# Tuning a nanobody against a RelE/StbE toxin

The target is the mRNA interferase RelE/StbE from Nocardiopsaceae, or possibly one domain of it.

Target sequence: MTDQAYAVRFDAPAAKQVGKLDKPVQRRVLDKAHALAKDPRPPGCVQIKGAVDLWRVRVGDYRIVYTIRDGELLVLVLSVAHRGEVYRNL

Starting nanobody: EVQLVESGGGVVQPGGSLRLSCAASGFSIRNYNMYWYRQAAGIERELIASISTSGITDYVDSVKGRFTISRDNSENTMYLQMNSLRAEDTGLYYCTALLILRERGVIDLISYWGQGTLVTVSS

In silico complex, binder last:
């Protein structure tokens, strides 16, 4: 039986960030997001402290920042940016 | 009901071969990128091979030259031919499917994951 997977959505700002990436990096980001559909809290993820339940994973020098909506089985990606710029767009 | 069902796993000696199959039902794989992942005990799940909707393949370095991913859209099935197997190839092998939708300024991923088929390479 197929495990129940999360839907993954990149919101408009995150999708725009993905579109600006070099194609190999873009592919790696999308592959990482596909894995989050299976396990939204993988080894190496970091929960970002604050008022909003935010999570972060690494893809090379880039970071994917997302929130998890377990009741909807949804991972919402809010930012895809270089490690030094990730919080600028939140 | 959507399903991905892996088969073809088993016990094999080092240097041996196995062919894994991933049969899809409830959807057509034609529009999906297809992947094989593996997970050894105590280790993070690893992407090992991919094949795009157009048939473009890619592999992690540790399996290049030994494993071949392929798809047969008419049979709604993906395959992994594994040759020259090594002890470190032991693990649970998952078939996965990904549809990427890019509309109205967002990206939506629709993902399906199988339950896995066990491959044991032992002397």

The target's site includes a strand (Val8 to Phe10), helical residues such as Ala15, Val18, Arg27, Asp31 and His34, and nearby loops. Numbering runs sequentially along each chain, without an antibody scheme. Mutations are always in the binder, and the parent sequence is the best design so far. All structures and outcomes are in silico predictions, not measurements.

## Variant 1

Problem: What does Thr96→His/Ala97→Phe/Ile107→Phe do in CDR3?

Solution: It is predicted to be very damaging. The binder docks differently, and position 96 trades its hydrogen bond to target His34 for one to Lys23. Phe107 keeps the backbone bond to target Phe10 but loses Val18, while Phe97 makes no steady contact. The added bulk may not fit the original pose.

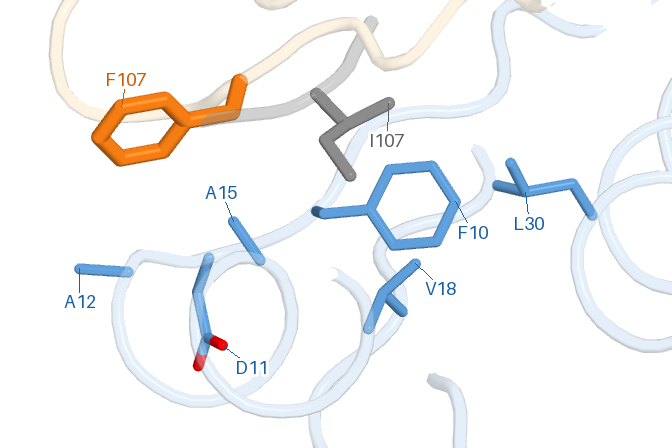
Ile107→Phe, old side chain gray and new orange, with target residues including Phe10, Ala15 and Val18 in blue. Only one of the repeated predictions is pictured each time, with dashes for its possible hydrogen bonds; a bond that most other predictions lack is treated as absent in the text.

## Variant 2

Problem: How does Asp58→Glu fare in CDR2?

Solution: Predicted binding is about unchanged, and the parent sequence stays. The longer acid keeps the salt bridge to target Arg27, although binder Ser50 loses its hydrogen bond to that arginine.

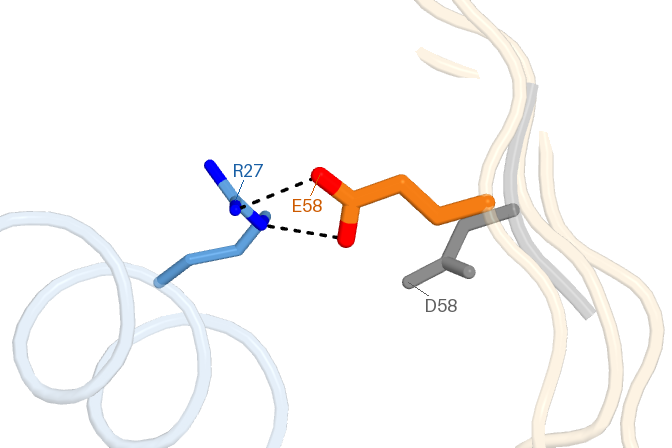
Asp58→Glu beside target Arg27.

## Variant 3

Problem: What follows from Thr96→Glu/Gly105→Gln/Ser111→Lys in CDR3?

Solution: Predicted affinity decreases sharply, and no reliable pose emerges. Binder Thr96 and Ser111 both hydrogen-bond to target His34 in the parent sequence, so long, charged replacements may crowd that ring.

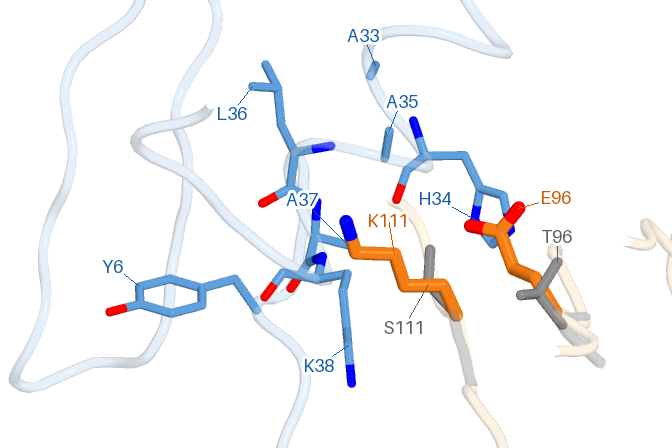
Ser111→Lys/Thr96→Glu overlaid on the parent pose, around target His34 and Lys38.

## Variant 4

Problem: How does CDR3 respond to Ile107→Leu/Leu109→Trp/Ser111→Asp?

Solution: The variant underperforms badly in silico, and its placement is uncertain. Binder Leu109 normally nestles against target Val8, Phe10 and Ala33. Tryptophan may be too large there, though the other mutations could contribute.

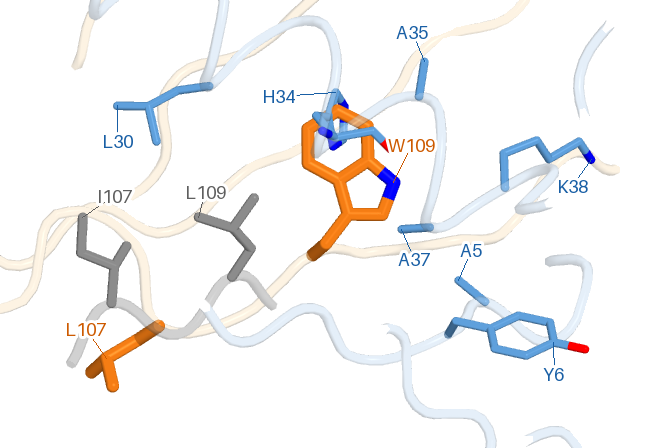
Ile107→Leu/Leu109→Trp overlaid on the parent pose, with target Leu30, His34 and Ala37.

## Variant 5

Problem: What is the effect of Tyr35→Asp/Leu109→Tyr/Ser111→Gly?

Solution: Predicted binding is far weaker, with no dependable pose. In CDR1, an acid replaces a hydrogen-bond partner of target Asp31, possibly causing repulsion. The binder also gains bulk at 109 and loses a hydroxyl that bonds to target His34.

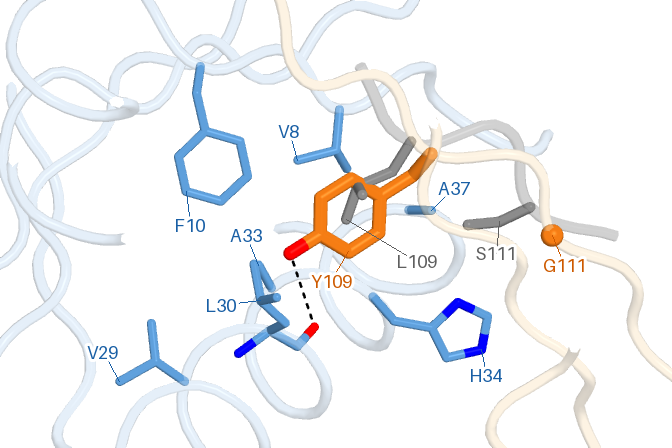
Leu109→Tyr/Ser111→Gly with target Val8, Phe10, Ala33 and His34.

## Variant 6

Problem: Does Ser50→Ala/Ile107→Thr/Asp108→Phe help or hurt?

Solution: It is predicted to be very harmful, leaving the docking unresolved. The new side chains cannot supply the hydrogen bond to target Arg27 or the salt bridge to Arg9. Threonine probably also covers target Phe10, Ala15 and Val18 less well than isoleucine.

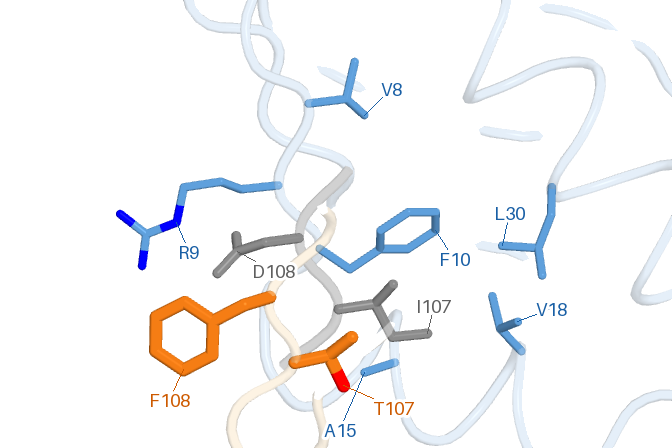
Ile107→Thr/Asp108→Phe with target Arg9, Phe10, Ala15 and Val18.

## Variant 7

Problem: What happens with Leu98→Asn/Ile100→Phe/Ile107→Phe?

Solution: Predicted affinity decreases greatly, and the binder cannot be placed with confidence. A polar amide replaces the leucine resting on target His34, while two new rings may overfill the space near target Leu30 and Phe10.

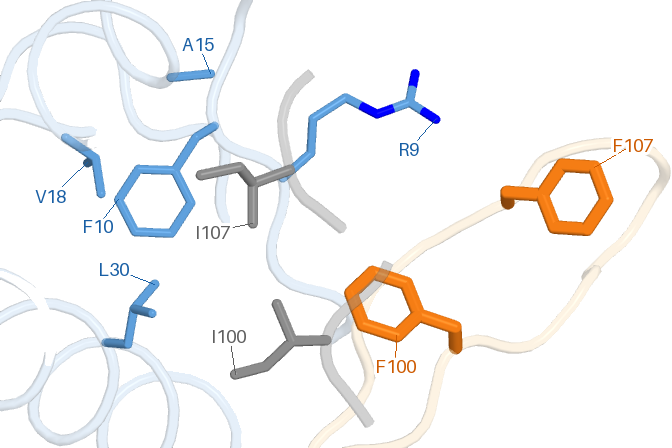
Ile107→Phe/Ile100→Phe overlaid on the parent pose, near target Phe10, Val18 and Leu30.

## Variant 8

Problem: How does Arg30→Ile/Arg104→Gly/Asp108→Tyr compare?

Solution: It outperforms in silico and becomes the parent sequence. Tyr108 lies against target Arg9 without the former salt bridge, and hydrogen bonds to target Gln26, Arg27 and Asp31 disappear. Binder positions 30 and 104 make no steady contact before or after, so the contacts do not explain the gain. Shedding two arginines might suit a site rich in basic residues.

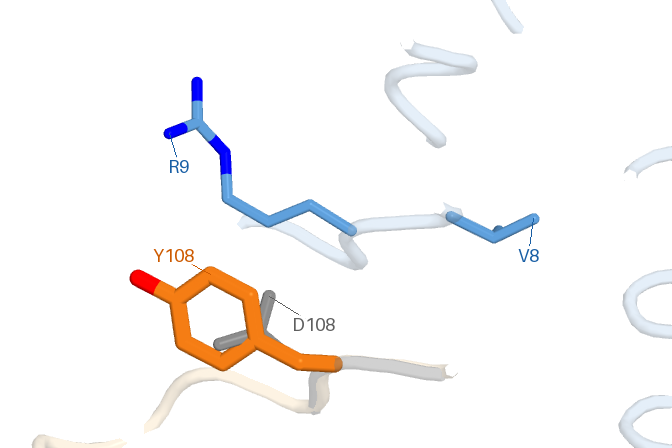
Asp108→Tyr beside target Val8 and Arg9.

## Variant 9

Problem: What does the charge reversal Asp58→Arg do?

Solution: Predicted binding is much weaker. The salt bridge with target Arg27 gives way to two neighboring positive charges. Their repulsion apparently outweighs hydrogen bonds gained to target Gln26, Asp31 and His34 in this background.

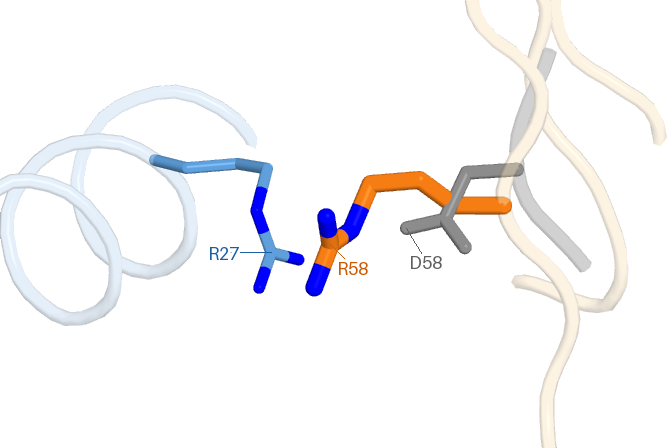
Asp58→Arg beside target Arg27.

## Variant 10

Problem: How does Asn33→Asp fare in CDR1?

Solution: It underperforms in silico. Previously without a steady contact, position 33 gains a salt bridge to target Arg27, and binder Ser111 and Trp113 gain hydrogen bonds to target His34. These attractive contacts leave the decline unexplained.

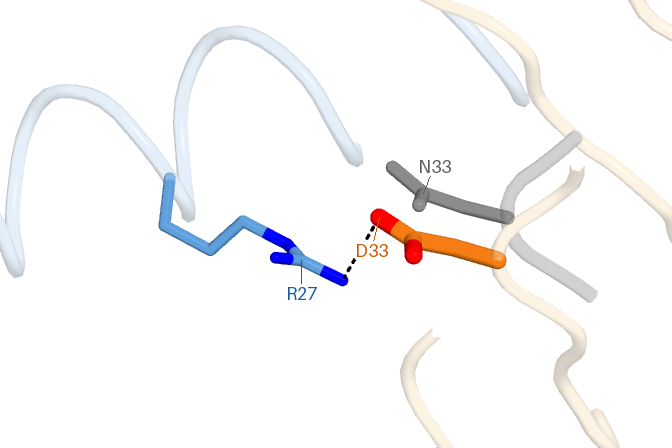
Asn33→Asp beside target Arg27.

## Variant 11

Problem: What comes of Asp58→Glu/Ile100→Leu/Tyr112→Phe?

Solution: Predicted affinity decreases. Glu58 preserves the salt bridge to target Arg27, Leu100 meets target Leu30 more fully, and position 112 still has no steady partner. Nothing in these contacts accounts for the loss.

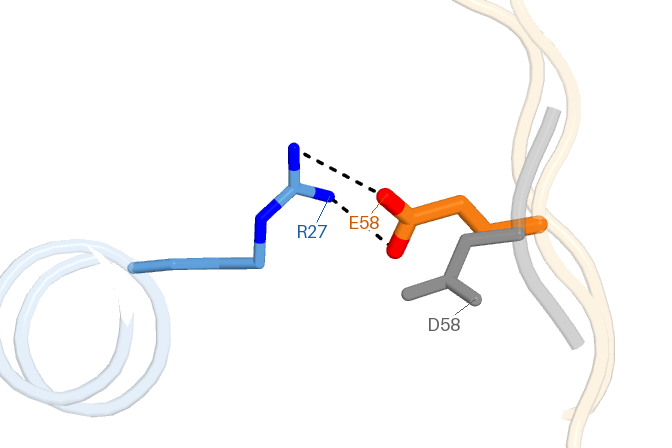
Asp58→Glu with target Arg27.

## Variant 12

Problem: What is the effect of Asp58→Leu/Gly105→Ser/Leu109→His?

Solution: It is predicted to be highly damaging, and no trustworthy pose results. Leu58 cannot form a salt bridge with target Arg27, and polar histidine probably suits the target's Val8, Phe10 and Ala33 patch poorly.

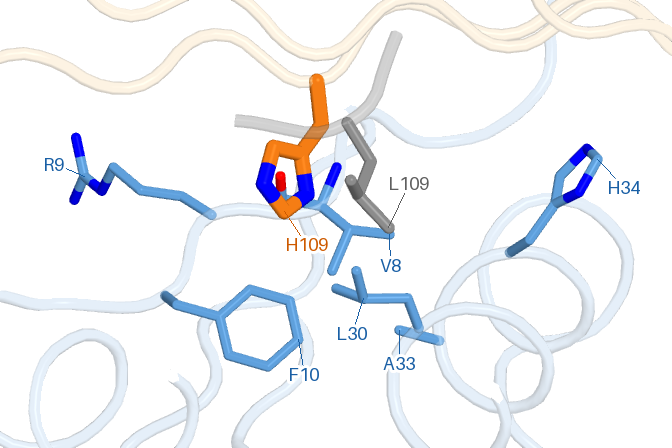
Leu109→His overlaid on the parent pose, near target Val8, Phe10 and Ala33.

## Variant 13

Problem: Does Asp58→Asn/Arg102→Tyr/Ile107→Thr help or hurt?

Solution: It is predicted to be tolerated, roughly matching the parent sequence, which stays. The pose changes, however. Position 58 leaves target Arg27 and position 107 leaves target Phe10. Tyr102, at a formerly marginal position, pairs backbones with target Val8 and rests against Val8, His34 and Ala37, perhaps compensating.

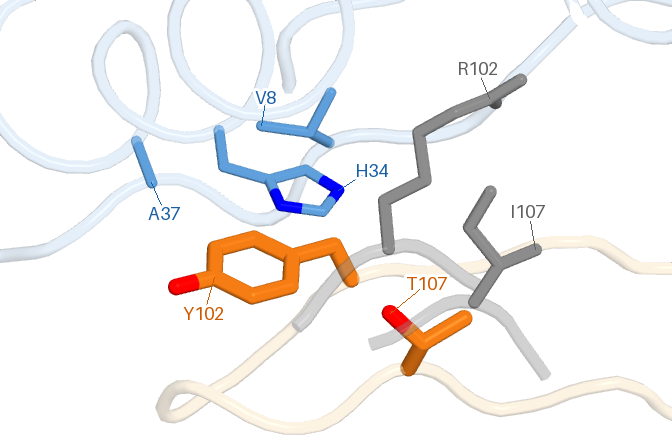
Arg102→Tyr/Ile107→Thr with target Val8, His34 and Ala37, the old binder overlaid on the new pose.

## Variant 14

Problem: How does CDR3 respond to Thr96→Leu/Ile100→Val/Ile110→Leu?

Solution: Predicted binding is far weaker, and the pose is uncertain. Binder positions 100 and 110 only graze the target in the parent sequence, so suspicion falls on Leu96, which lacks the hydroxyl to bond with target His34.

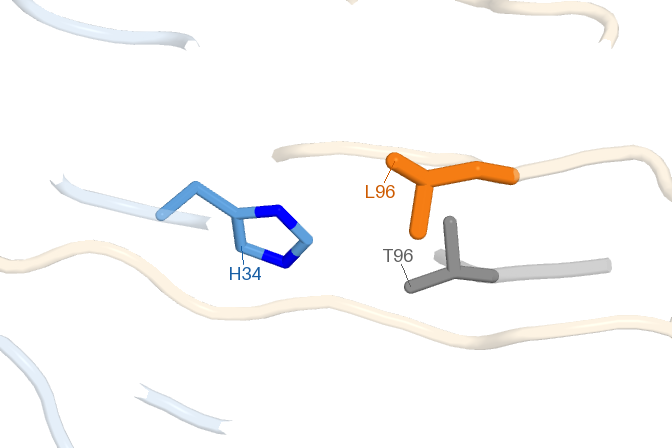
Thr96→Leu beside target His34.

## Variant 15

Problem: What follows from Ile30→Ser/Ile107→Leu/Tyr108→Asp?

Solution: The variant underperforms markedly in silico. Asp108 regains its salt bridge to target Arg9, binder Val106 shifts from target Arg9 to Asp11, and Ser30 makes no steady contact. Leu107 holds target Phe10 but loses Ala15 and Val18, suggesting that isoleucine's shape matters in this pose.

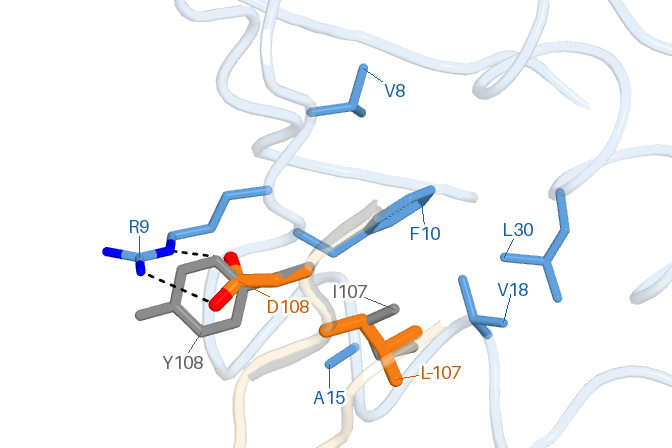
Ile107→Leu/Tyr108→Asp with target Arg9, Phe10, Ala15 and Val18.

## Variant 16

Problem: What happens with Tyr35→Thr/Leu98→Thr/Tyr108→Val?

Solution: Predicted affinity decreases steeply, with no convincing pose. All three side chains shrink, plausibly withdrawing packing from target His34 (binder positions 35 and 98) and Arg9 (binder position 108).

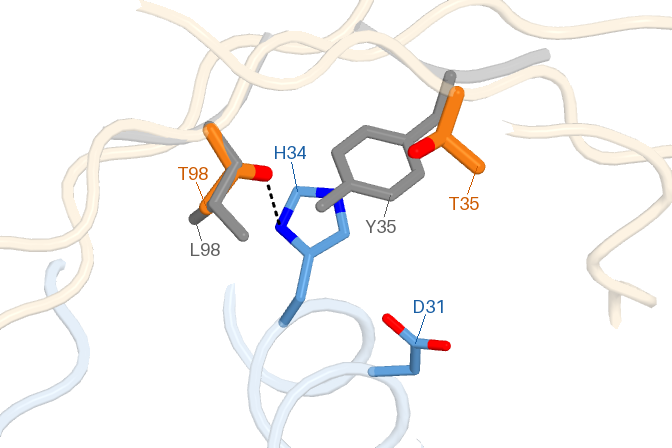
Leu98→Thr/Tyr35→Thr with target Asp31 and His34.

## Variant 17

Problem: How does Asn33→Asp/Asp58→Arg/Tyr108→Asp compare?

Solution: It is predicted to be advantageous and becomes the parent sequence. Arg58 sits against target Arg27 but now forms a salt bridge with target Asp31, and Asp108 recovers its bridge to target Arg9. Binder Tyr37 also bonds to the target's Asp31 backbone.

Asp33 has no steady contact, though its charge might ease repulsion between the arginines. The mutations at 33 and 58 are each predicted to be harmful alone, so their effects appear to depend on context.

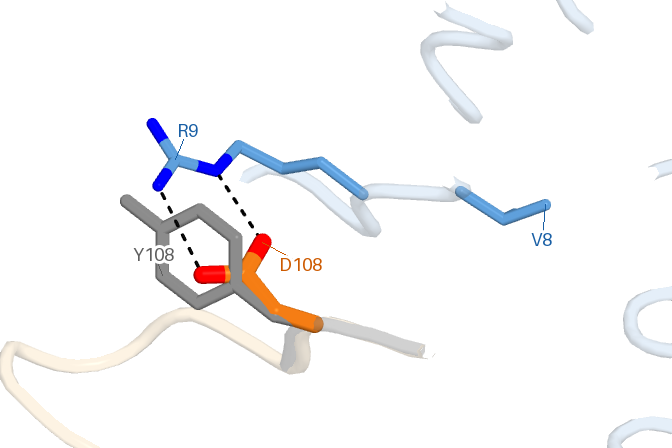
Tyr108→Asp beside target Val8 and Arg9.

## Variant 18

Problem: What does Tyr35→Asn do in CDR1?

Solution: Predicted binding is stronger, and the mutation joins the parent sequence. Where tyrosine leans on target His34, asparagine only brushes His34 and Arg27. Binder Arg45 gains a salt bridge to target Asp39, despite nearing Lys38, and binder Ile100 settles against target Leu30. Binder Arg58 stops pressing on target Arg27. The smaller residue may let the surrounding interface readjust.

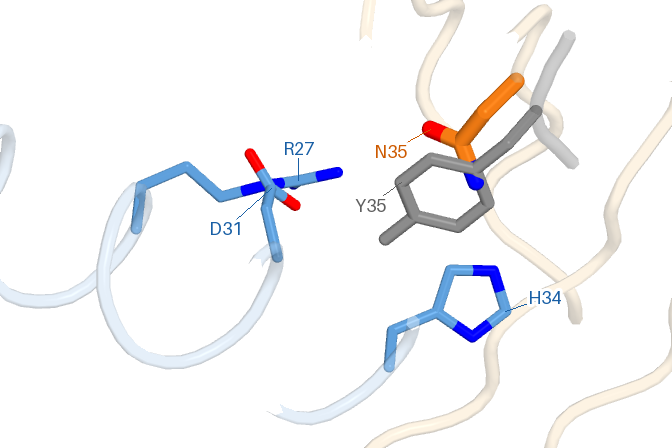
Tyr35→Asn with target Arg27, Asp31 and His34.

## Variant 19

Problem: What comes of Asp33→Ser/Leu109→Asp/Tyr112→Ala?

Solution: It is predicted to be very harmful, and docking becomes unreliable. Ser33 cannot keep the parent sequence's salt bridge to target Arg27, and Ala112 removes a ring that skims target His34. Placing a charge against target Val8 and Phe10 probably makes Asp109 costly.

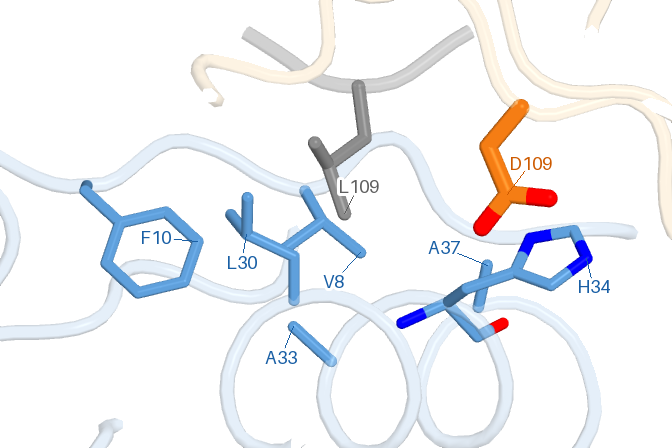
Leu109→Asp overlaid on the parent pose, near target Val8, Phe10, Ala33 and His34.

## What the predictions favor

Variant 18 is the best design and far outperforms the start in silico. It carries Arg30→Ile/Asn33→Asp/Tyr35→Asn/Asp58→Arg/Arg104→Gly.

Final sequence: EVQLVESGGGVVQPGGSLRLSCAASGFSIINYDMNWYRQAAGIERELIASISTSGITRYVDSVKGRFTISRDNSENTMYLQMNSLRAEDTGLYYCTALLILREGGVIDLISYWGQGTLVTVSS

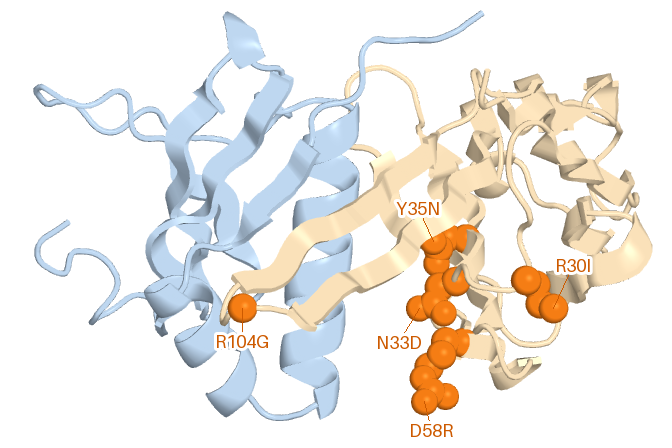
The final complex, target pale blue and binder pale orange, with side chains that differ from the start as orange spheres.

The predictions favor a CDR3 that pairs backbones with the target's strand, Ile107 with target Phe10 and Leu109 with target Val8. Their aliphatic side chains cover hydrophobic patches, while Asp108 between them pairs with target Arg9, although tyrosine can serve there too. Around target His34, the preferred binder residues are small hydroxyl bearers, Thr96 and Ser111, with packing from Tyr37, Leu98 and Trp113.

Charges are best judged in combination. The final model pairs binder Asp33, Glu44 and Arg45 with target Arg27, Lys32 and Asp39, respectively, and in this setting favors asparagine over tyrosine at binder position 35.

The predictions discourage introducing Asp33 or Arg58 alone. They also argue against aromatic or polar residues at 109, reshaping Ile107 in this pose, and replacing Thr96, Leu98 or Ser111, though these warnings rest on variants with several mutations at once.